Student: The target is Coxiella burnetii FAD assembly factor SdhE: MNEPLASKKIRWKCRRGMLELDILLERFYEEKFRSLTKNEKEIFNQLLDQPDPLLYDWLLGHVTPESSEFKKIIRKIQQLSS

The starting antibody Fv is: VH: QVQLQESGPGLVKPSETLSLTCTVSGFISKDDILHWVRQAPGKGLEWLGVIRLRRGPRYNTPFTSRLTISVDTSKNQFSLKLSSVTAADTAVYYCARFMILTSAHWGQGTLVTVSS VL: EIVLTQSPDFQSVTPKEKVTITCRASQSIGKPLHWYQQKPDQSPKLLIKHASQLVSGIPSRFSGSGSGTDFTLTINSLEAEDAATYYCQQNMFTPYTFGQGTKLEIK

Modelled complex:
Amino acid sequence: MNEPLASKKIRWKCRRGMLELDILLERFYEEKFRSLTKNEKEIFNQLLDQPDPLLYDWLLGHVTPESSEFKKIIRKIQQLSS
Amino acid sequence: QVQLQESGPGLVKPSETLSLTCTVSGFISKDDILHWVRQAPGKGLEWLGVIRLRRGPRYNTPFTSRLTISVDTSKNQFSLKLSSVTAADTAVYYCARFMILTSAHWGQGTLVTVSS
Amino acid sequence: EIVLTQSPDFQSVTPKEKVTITCRASQSIGKPLHWYQQKPDQSPKLLIKHASQLVSGIPSRFSGSGSGTDFTLTINSLEAEDAATYYCQQNMFTPYTFGQGTKLEIK
């Protein structure tokens, strides 16, 4: 199936080069991204603009982002990993 | 239960290619992070490289011209080839499977000696 | 390349005492710093992941702390079975690297 261009760009952004991040973000994209609301997809896209050390801390390092929207999407990513 | 097992020749001649295979019990998935690590006798651990399913490998800098890591999902194996070996390549070679959600699993290691 | 420097290289320790091993990174790596135990003729065993997260099945006498450049592994009440070599390892930046190791012996 053809993937929309905007979604394809987001999928490429999931590829960070840090292997733990790649696994978490790629899995979330494959399994949950299509079921996200339009707003949630945009928040995920903005999350992917963050630096790898910060994403690592949020997703794996027991650090909570200040943004409530980032908190929500981070929880969704973490819940998929259980 | 044994999760990973290294196999290959224990003796390799200088200038030849060292070739090892790691057999993974179960299956190799896109969630696996597959490593090769070695340890020269009496020395510390040295990371060689890593591969993920359907992604290119990443190699430690001194090995980029000599090392190839590959995966064969049909056999549940991933492999290491190190060309142009010398006595400095004598080591115990470990394969390892890291899954981000669980602990790392290591093979038992296999000694490869480079000698004439 | 990130150089990880452990201290001490070697320590002879009395059972029941507290042991502290440090790992210093040549530049900041945040939290992806992991601790391994290796006994003679055995594969490395993961003890602590992500600086401070105890791996399931590892005794609670092991703990880890730190972030950035300075990391510590602590064994609060040393047991005889803890005689081993300990390595820190980082996977924030490729190439991934190990510390040189810290060997613990029991008096």
């Amino acid at each position: 199936m053809n993937e929309p261009l905007a979604s394809k760009k987001i999928r490429w952004k999931c590829r960070r080069g840090m292997l733990e991040l790649d696994i978490l973000l790629e899995r979330f994209y494959e399994e949950k991204f299509r079921s996200l609301t339009k707003n949630e997809k945009e928040i995920f896209n903005q999350l992917l603009d963050q630096p790898d050390p910060l994403l690592y801390d949020w997703l794996l390092g027991h650090v909570t982002p200040e943004s409530s929207e980032f908190k929500k999407i981070i929880r969704k990513i973490q819940q998929l990993s259980s | 239960q044994v999760q990973l097992q290294e196999s290959g020749p224990g003796l390799v001649k200088p200038s030849e290619t060292l070739s090892l295979t790691c057999t993974v019990s179960g299956f190799i998935s896109k969630d696996d992070i597959l490593h090769w690590v070695r340890q020269a006798p009496g020395k510390g651990l040295e990371w060689l490289g890593v591969i993920r399913l359907r992604r290119g490998p990443r190699y430690n800098t001194p090995f980029t011209s000599r090392l190839t890591i590959s995966v064969d999902t049909s056999k549940n194996q991933f492999s290491l080839k190190l060309s142009s070996v010398t006595a400095a390549d004598t080591a115990v070679y470990y394969c390892a499977r890291f899954m981000i959600l669980t602990s790392a699993h290591w093979g038992q290691g296999t000694l490869v000696t480079v000698s004439s | 390349e990130i150089v990880l420097t452990q201290s001490p290289d070697f320590q002879s320790v009395t059972p029941k005492e507290k042991v502290t091993i440090t790992c210093r990174a040549s530049q900041s790596i945040g939290k992806p710093l992991h601790w391994y135990q290796q006994k003679p003729d055995q594969s490395p065993k993961l003890l602590i992941k992500h600086a401070s997260q105890l791996v399931s099945g590892i005794p609670s006498r092991f703990s880890g702390s730190g972030s950035g450049t300075d990391f510590t592994l602590t064994i609060n009440s040393l047991e005889a079975e803890d005689a081993a070599t300990y390595y820190c390892q980082q996977n924030m930046f490729t190439p991934y690297t190990f510390g040189q190791g810290t060997k613990l012996e029991i008096k």

How does it sit?

Tutor: Every structure and binding effect here is computed, not measured. Numbering is sequential along each chain; residues marked heavy or light are the antibody's, the rest the target's. Heavy Ile33 and heavy Ile100 cover the helix bearing Leu19, Glu20 and Ile23, while heavy Arg52 and heavy Arg55 pair with Glu26. The light chain meets Met18, Pro53 and Tyr56.

Student: Would heavy R52T with light T94L raise or lower binding?

Tutor: Raise it greatly, by prediction, making this the parent. Heavy Thr52 gives up the Glu26 salt bridge, but neighbouring heavy Arg54 settles against Ile23 and Glu26. Light Leu94 makes no lasting contact. Less crowding in CDR-H2 may help, though neither mutation is isolated.

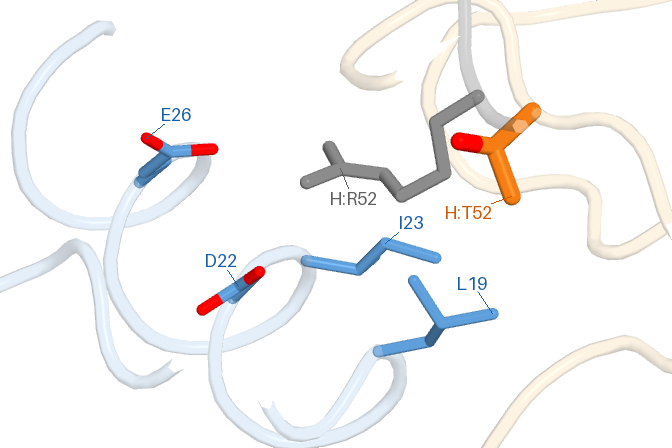
Heavy R52T, old side chain gray and new orange, with target Leu19, Ile23 and Glu26 in blue. In every panel, a dashed line is a polar contact in that particular model; some don't hold up in repeat predictions, and the text doesn't count them.

Student: How does heavy R55G with light P32F and N91S compare?

Tutor: It probably underperforms the parent. Heavy Gly55 forfeits salt bridges to Asp22 and Glu26, and light Ser91 loses a hydrogen bond to Glu20. Light Phe32 covers the same residues as the proline.

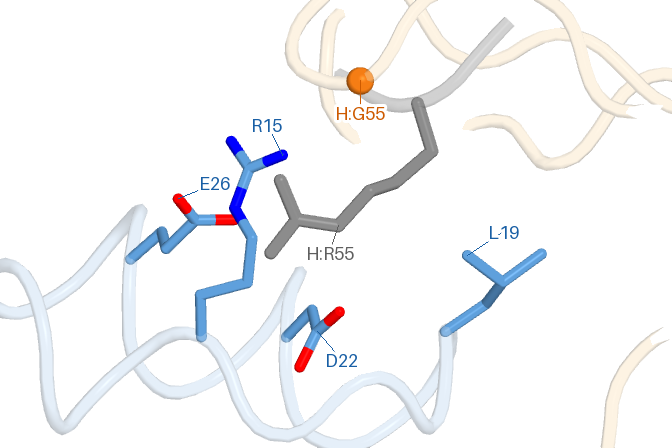
Heavy R55G with target Arg15, Asp22 and Glu26.

Student: Are heavy I100L and L101K an improvement?

Tutor: No, predicted binding is similar, so the parent stays. In CDR-H3, heavy Leu100 preserves the packing against Glu20, Ile23 and Leu24, while heavy Lys101 leaves Leu60 and reaches Ser82.

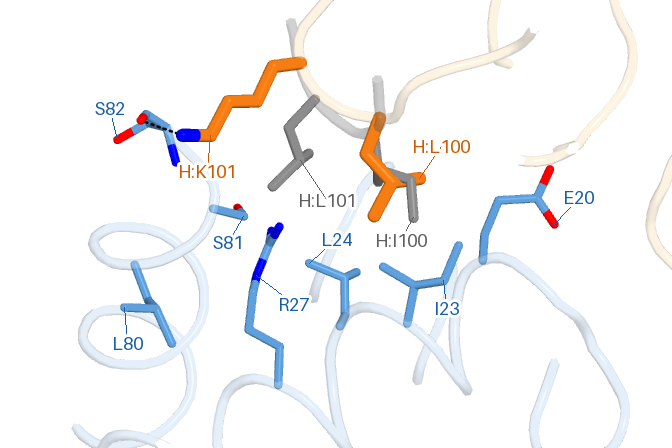
Heavy I100L and L101K with target Ile23, Leu24 and Ser82.

Student: Could heavy R55E with light P32F weaken the interaction?

Tutor: Yes, that is the prediction. Heavy Glu55 pairs with Arg15 but faces acidic Asp22 and Glu26. Repulsion plausibly outweighs the new Pro53 contact of light Phe32.

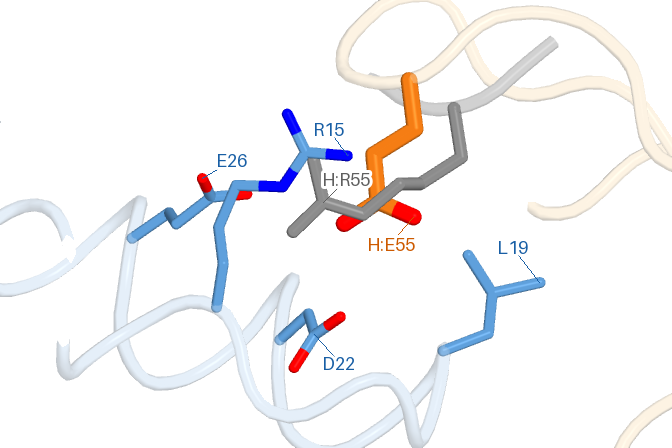
Heavy R55E with target Arg15, Asp22 and Glu26.

Student: Which way would heavy R54D, R55G and L101G with light N91S move binding?

Tutor: Down, in the model. The pose shifts and heavy Gly101 bonds to Glu20 through its backbone, but the arginines' salt bridges to Asp22, Glu26 and Glu30 vanish, as does the bond from light Asn91 to Glu20.

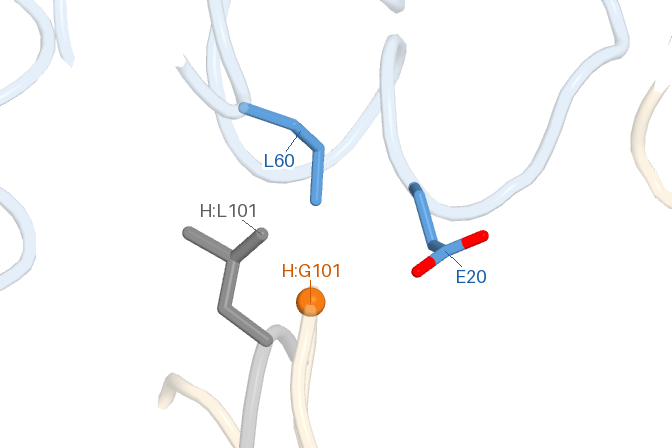
Heavy L101G with target Glu20 and Leu60, the old binder overlaid on the new pose.

Student: How do heavy K30R and L101G fare?

Tutor: Probably worse than the parent. Heavy Arg30 gains a salt bridge to Glu30, but heavy Gly101 surrenders the leucine's contacts with Leu60, Gln78 and Ser81 without replacing them.

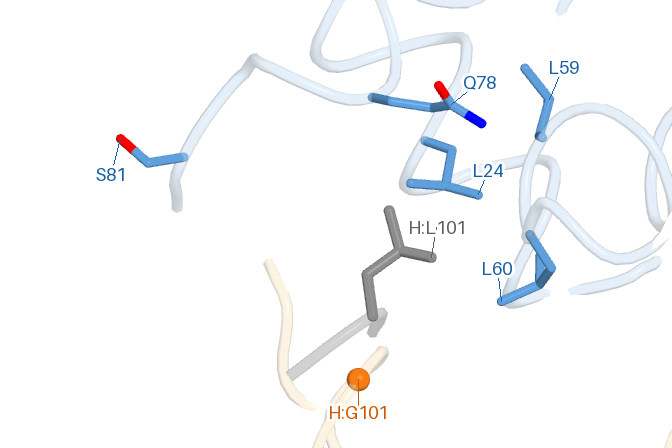
Heavy L101G with target Leu60, Gln78 and Ser81.

Student: Do heavy D31N and L101G with light G30S and P32F improve binding?

Tutor: Yes, a predicted improvement, and the new parent. Heavy Gly101 and heavy Thr102 both hydrogen-bond to Glu20, and heavy Asn31 holds Arg27 by a hydrogen bond instead of a salt bridge. Light Ser30 and light Phe32 reach Pro53. The glycine and phenylalanine also appear in losing mutants, so context seems to matter.

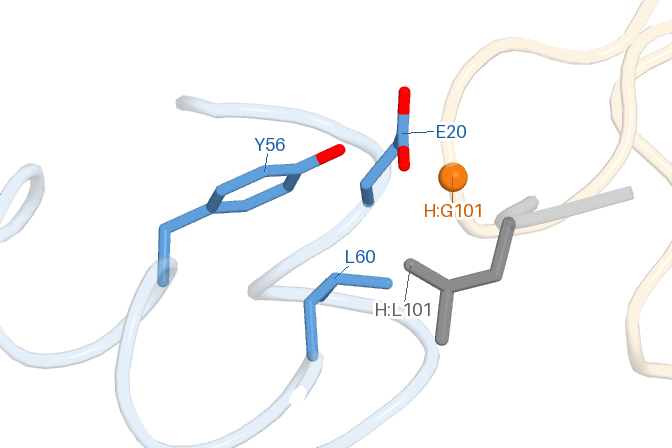
Heavy L101G with target Glu20, Tyr56 and Leu60, the old binder overlaid on the new pose.

Student: Could heavy K30R and R54E with light K31Y and F93K weaken binding?

Tutor: Unlikely; it is expected to strengthen, and all four carry forward. Heavy Glu54 turns a like-charge encounter with Arg27 into a salt bridge. Heavy Arg30 keeps Glu31 and adds hydrogen bonds to Arg27 and Leu80. Light Tyr31 lies across Pro53, Tyr56 and Asp57, while light Lys93 only grazes Gly17.

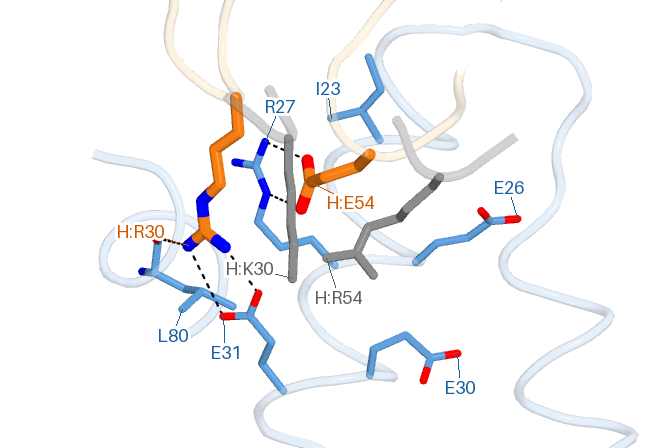
Heavy R54E and K30R with target Arg27, Glu31 and Leu80.

Student: Would heavy E54Q with light M92T, K93T and Y96W raise or lower binding?

Tutor: Neither, by prediction; the parent stays. Heavy Gln54 trades the Arg27 salt bridge for hydrogen bonds to Arg27 and the Ile23 backbone, perhaps an even exchange. The mutated CDR-L3 positions hardly engage the target.

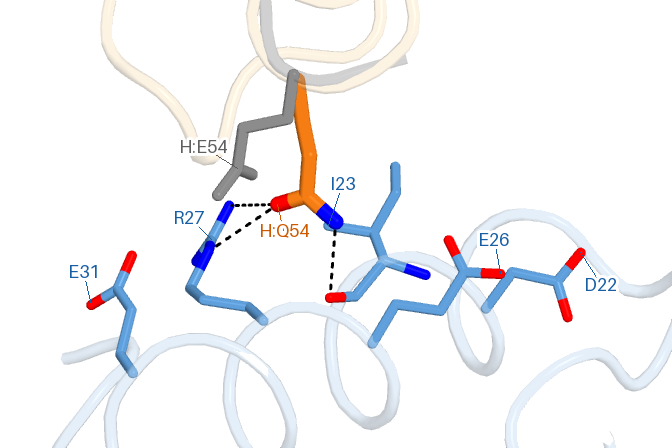
Heavy E54Q with target Ile23 and Arg27.

Student: Evaluate heavy E54D, R55G and M99R with light Y31D.

Tutor: This mutant probably underperforms. Heavy Asp54 still pairs with Arg27, but heavy Gly55 abandons Asp22 and Glu26, and light Asp31 loses all the tyrosine's contacts. Heavy Arg99 finds no partner.

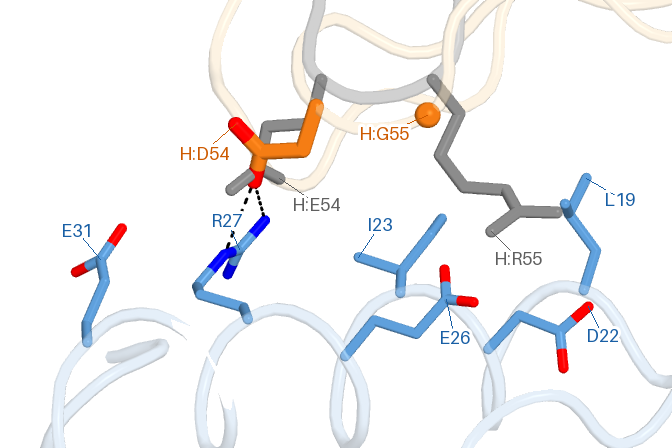
Heavy R55G and E54D with target Asp22, Glu26 and Arg27.

Student: Are heavy I33L and M99R an improvement?

Tutor: Yes, a slight predicted one, giving a new parent. Heavy Leu33 rests on Leu19 and Glu20 rather than Ile23, possibly a better fit for its branching. Heavy Arg99, like the methionine, merely brushes Glu20.

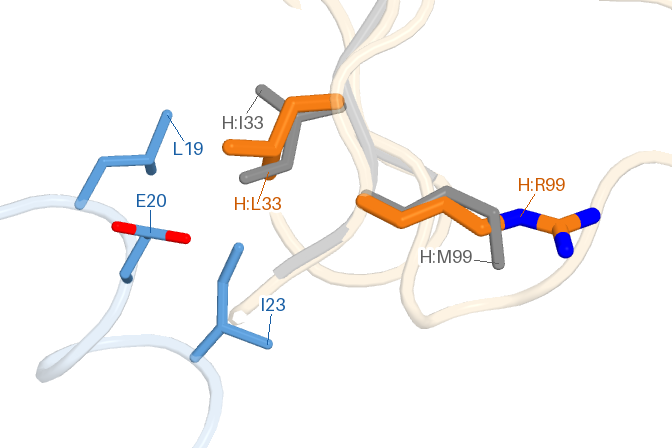
Heavy I33L and M99R with target Leu19, Glu20 and Ile23.

Student: Could heavy R30E, N31Q and I100K with light L94S weaken binding?

Tutor: Yes, severely, in the model. Heavy Lys100 loses the packing on Ile23 and Leu24, a nonpolar patch that presumably suits a charge poorly. Heavy Glu30 pairs with Arg27 but drops Glu31 and Leu80, and heavy Gln31 releases Arg27. Light Ser94 adds a backbone bond to Gly17, apparently too little to compensate.

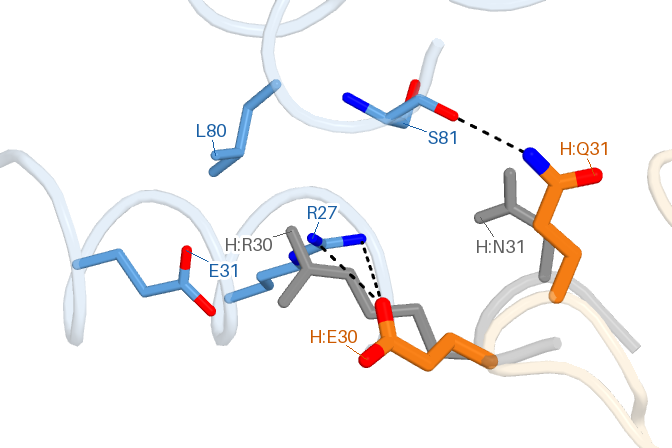
Heavy R30E and N31Q with target Arg27, Glu31 and Ser81.

Student: Would heavy E54R and G101T with light K93Y and Y96V raise or lower binding?

Tutor: Lower it sharply, by prediction. No reliable bound arrangement emerges, so contacts cannot explain the result.

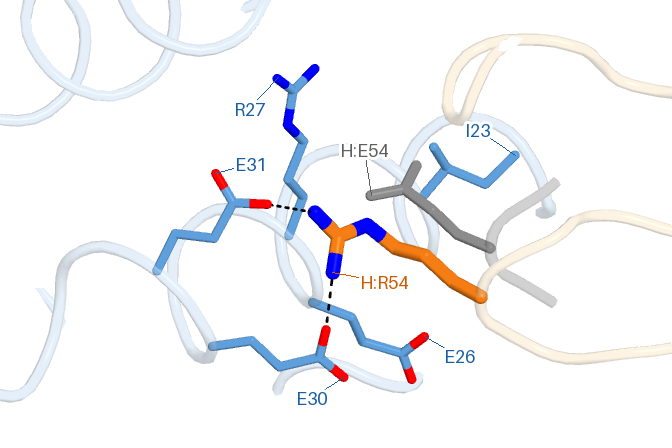
Heavy E54R with target Glu26, Arg27 and Glu31.

Student: How do heavy L33F and E54N with light Y31L and Y96I compare?

Tutor: Probably far below the parent. Heavy Phe33 adds Ile23, but heavy Asn54 loses the Arg27 salt bridge, and light Leu31 lets go of Pro53, Tyr56 and Asp57. Light Ile96 remains marginal at Leu19.

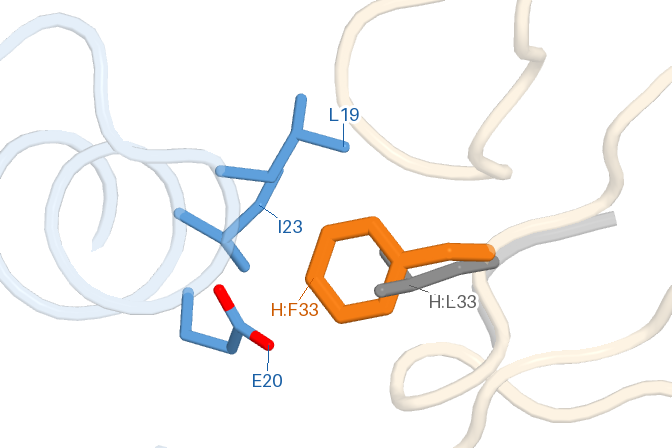
Heavy L33F with target Leu19, Glu20 and Ile23.

Student: Do heavy R55E, P57I and A104M with light L94I improve binding?

Tutor: No, a predicted regression. Heavy Glu55 finds Arg11 but loses the Asp22 and Glu26 bridges, which may outweigh the closer fit of light Ile94 to Gly17 and Leu19. The other two positions stay off the target.

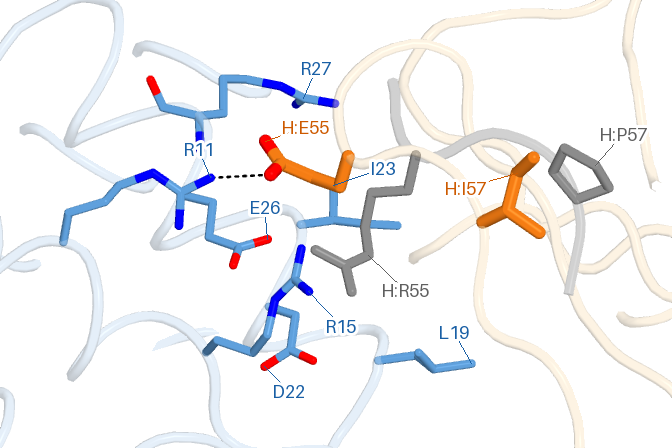
Heavy R55E and P57I with target Arg11, Asp22 and Glu26.

Student: Could heavy L34D with light Y96W weaken binding?

Tutor: Unlikely; it is expected to stay similar, and the parent remains. Heavy position 34 has no lasting contact either way, and light Trp96 skims Leu19 as the tyrosine does.

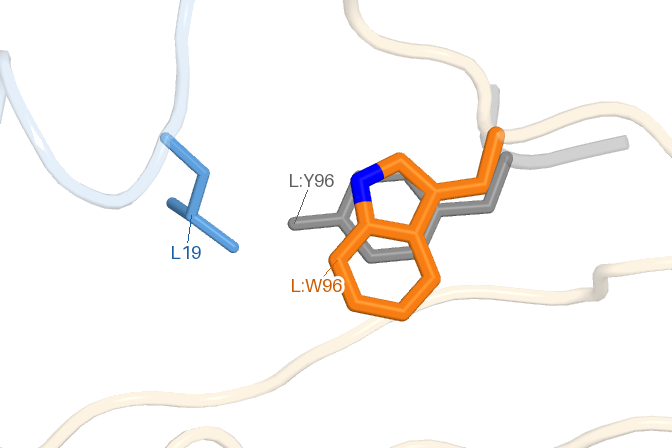
Light Y96W with target Leu19.

Student: Would heavy G56T with light Y96W raise or lower binding?

Tutor: Neither, as modelled, so they are not kept. Heavy Thr56 stays off the target, and light Trp96 again only brushes Leu19.

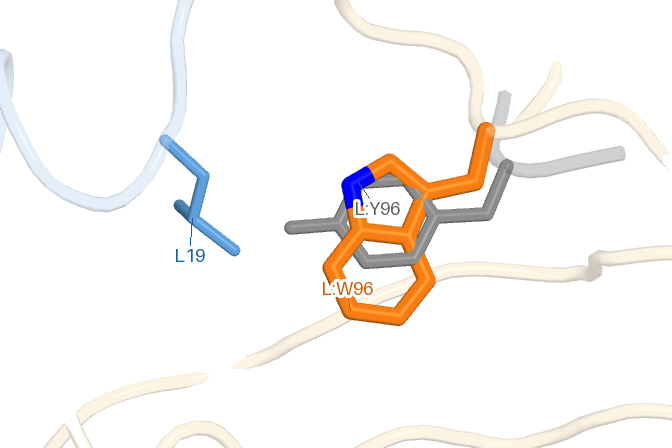
Light Y96W beside target Leu19.

Student: Evaluate heavy I28S and P57I with light Y96W.

Tutor: It probably outperforms the parent, and replaces it. Light Trp96 now rests against Leu19, heavy Arg58 pairs with Asp22, and heavy Ile100 reaches Leu60. Neither heavy mutation contacts the target, but since the other tryptophan mutants are neutral, they may help by reshaping their loops.

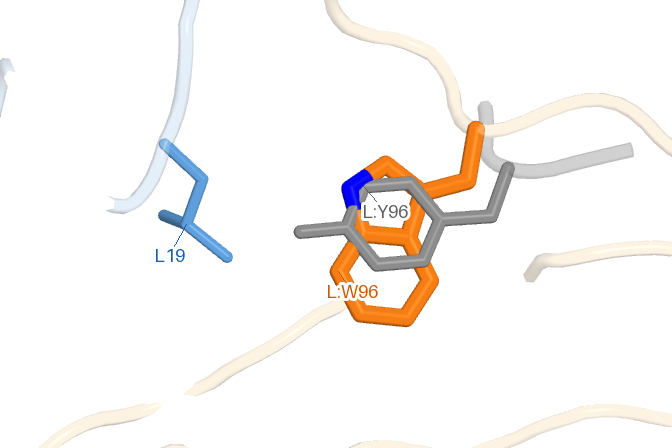
Light Y96W and target Leu19.

Student: Do heavy L33I and I100N with light W96V improve binding?

Tutor: No, a large predicted regression. Polar heavy Asn100 exchanges packing on Glu20, Ile23, Leu24 and Leu60 for a backbone bond to Tyr56. Heavy Ile33 moves to Ile23, and both it and light Val96 leave Leu19.

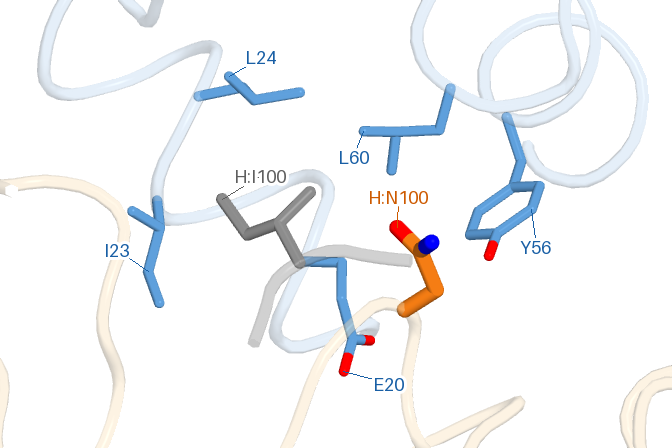
Heavy I100N with target Ile23, Leu24, Tyr56 and Leu60.

Student: Which design is best overall?

Tutor: The parent that gains heavy I28S and P57I with light Y96W, predicted to bind far better than the start: VH: QVQLQESGPGLVKPSETLSLTCTVSGFSSRNDLLHWVRQAPGKGLEWLGVITLERGIRYNTPFTSRLTISVDTSKNQFSLKLSSVTAADTAVYYCARFRIGTSAHWGQGTLVTVSS VL: EIVLTQSPDFQSVTPKEKVTITCRASQSISYFLHWYQQKPDQSPKLLIKHASQLVSGIPSRFSGSGSGTDFTLTINSLEAEDAATYYCQQNMKLPWTFGQGTKLEIK

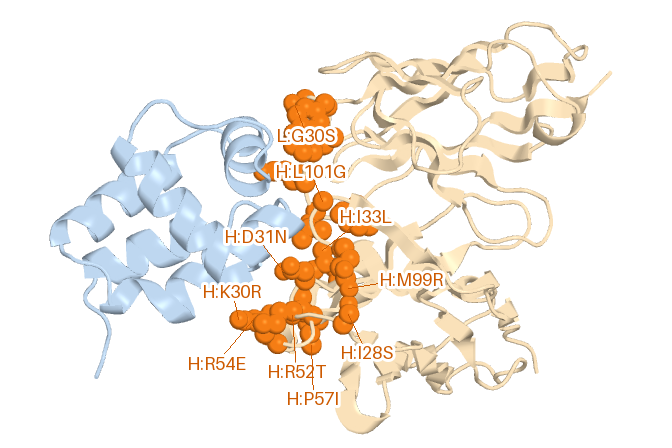
The final complex, target pale blue and binder pale orange, with side chains that differ from the start as orange spheres.

Student: What does this target want?

Tutor: The predictions favor a nonpolar centre: isoleucine or leucine at heavy 100 over Ile23 and Leu24, with heavy Leu33, light Leu94 and light Trp96 around Leu19. Heavy Gly101 and heavy Thr102 offer hydrogen bonds to Glu20, and aromatics at light 31 and 32 cover Met18, Pro53, Tyr56 and Asp57. At the rim, they favor complementary partners: heavy Arg30 for Glu31, heavy Asn31 and heavy Glu54 for Arg27, and CDR-H2 arginine for Asp22 and Glu26.

They disfavor polar or charged residues at heavy 100, losing light Tyr31, and valine or isoleucine at light 96. Every mutant replacing heavy Arg55 also loses, although heavy Arg58 holds its acidic partners in the final design. Because the mutations come in groups, each of these preferences is an inference.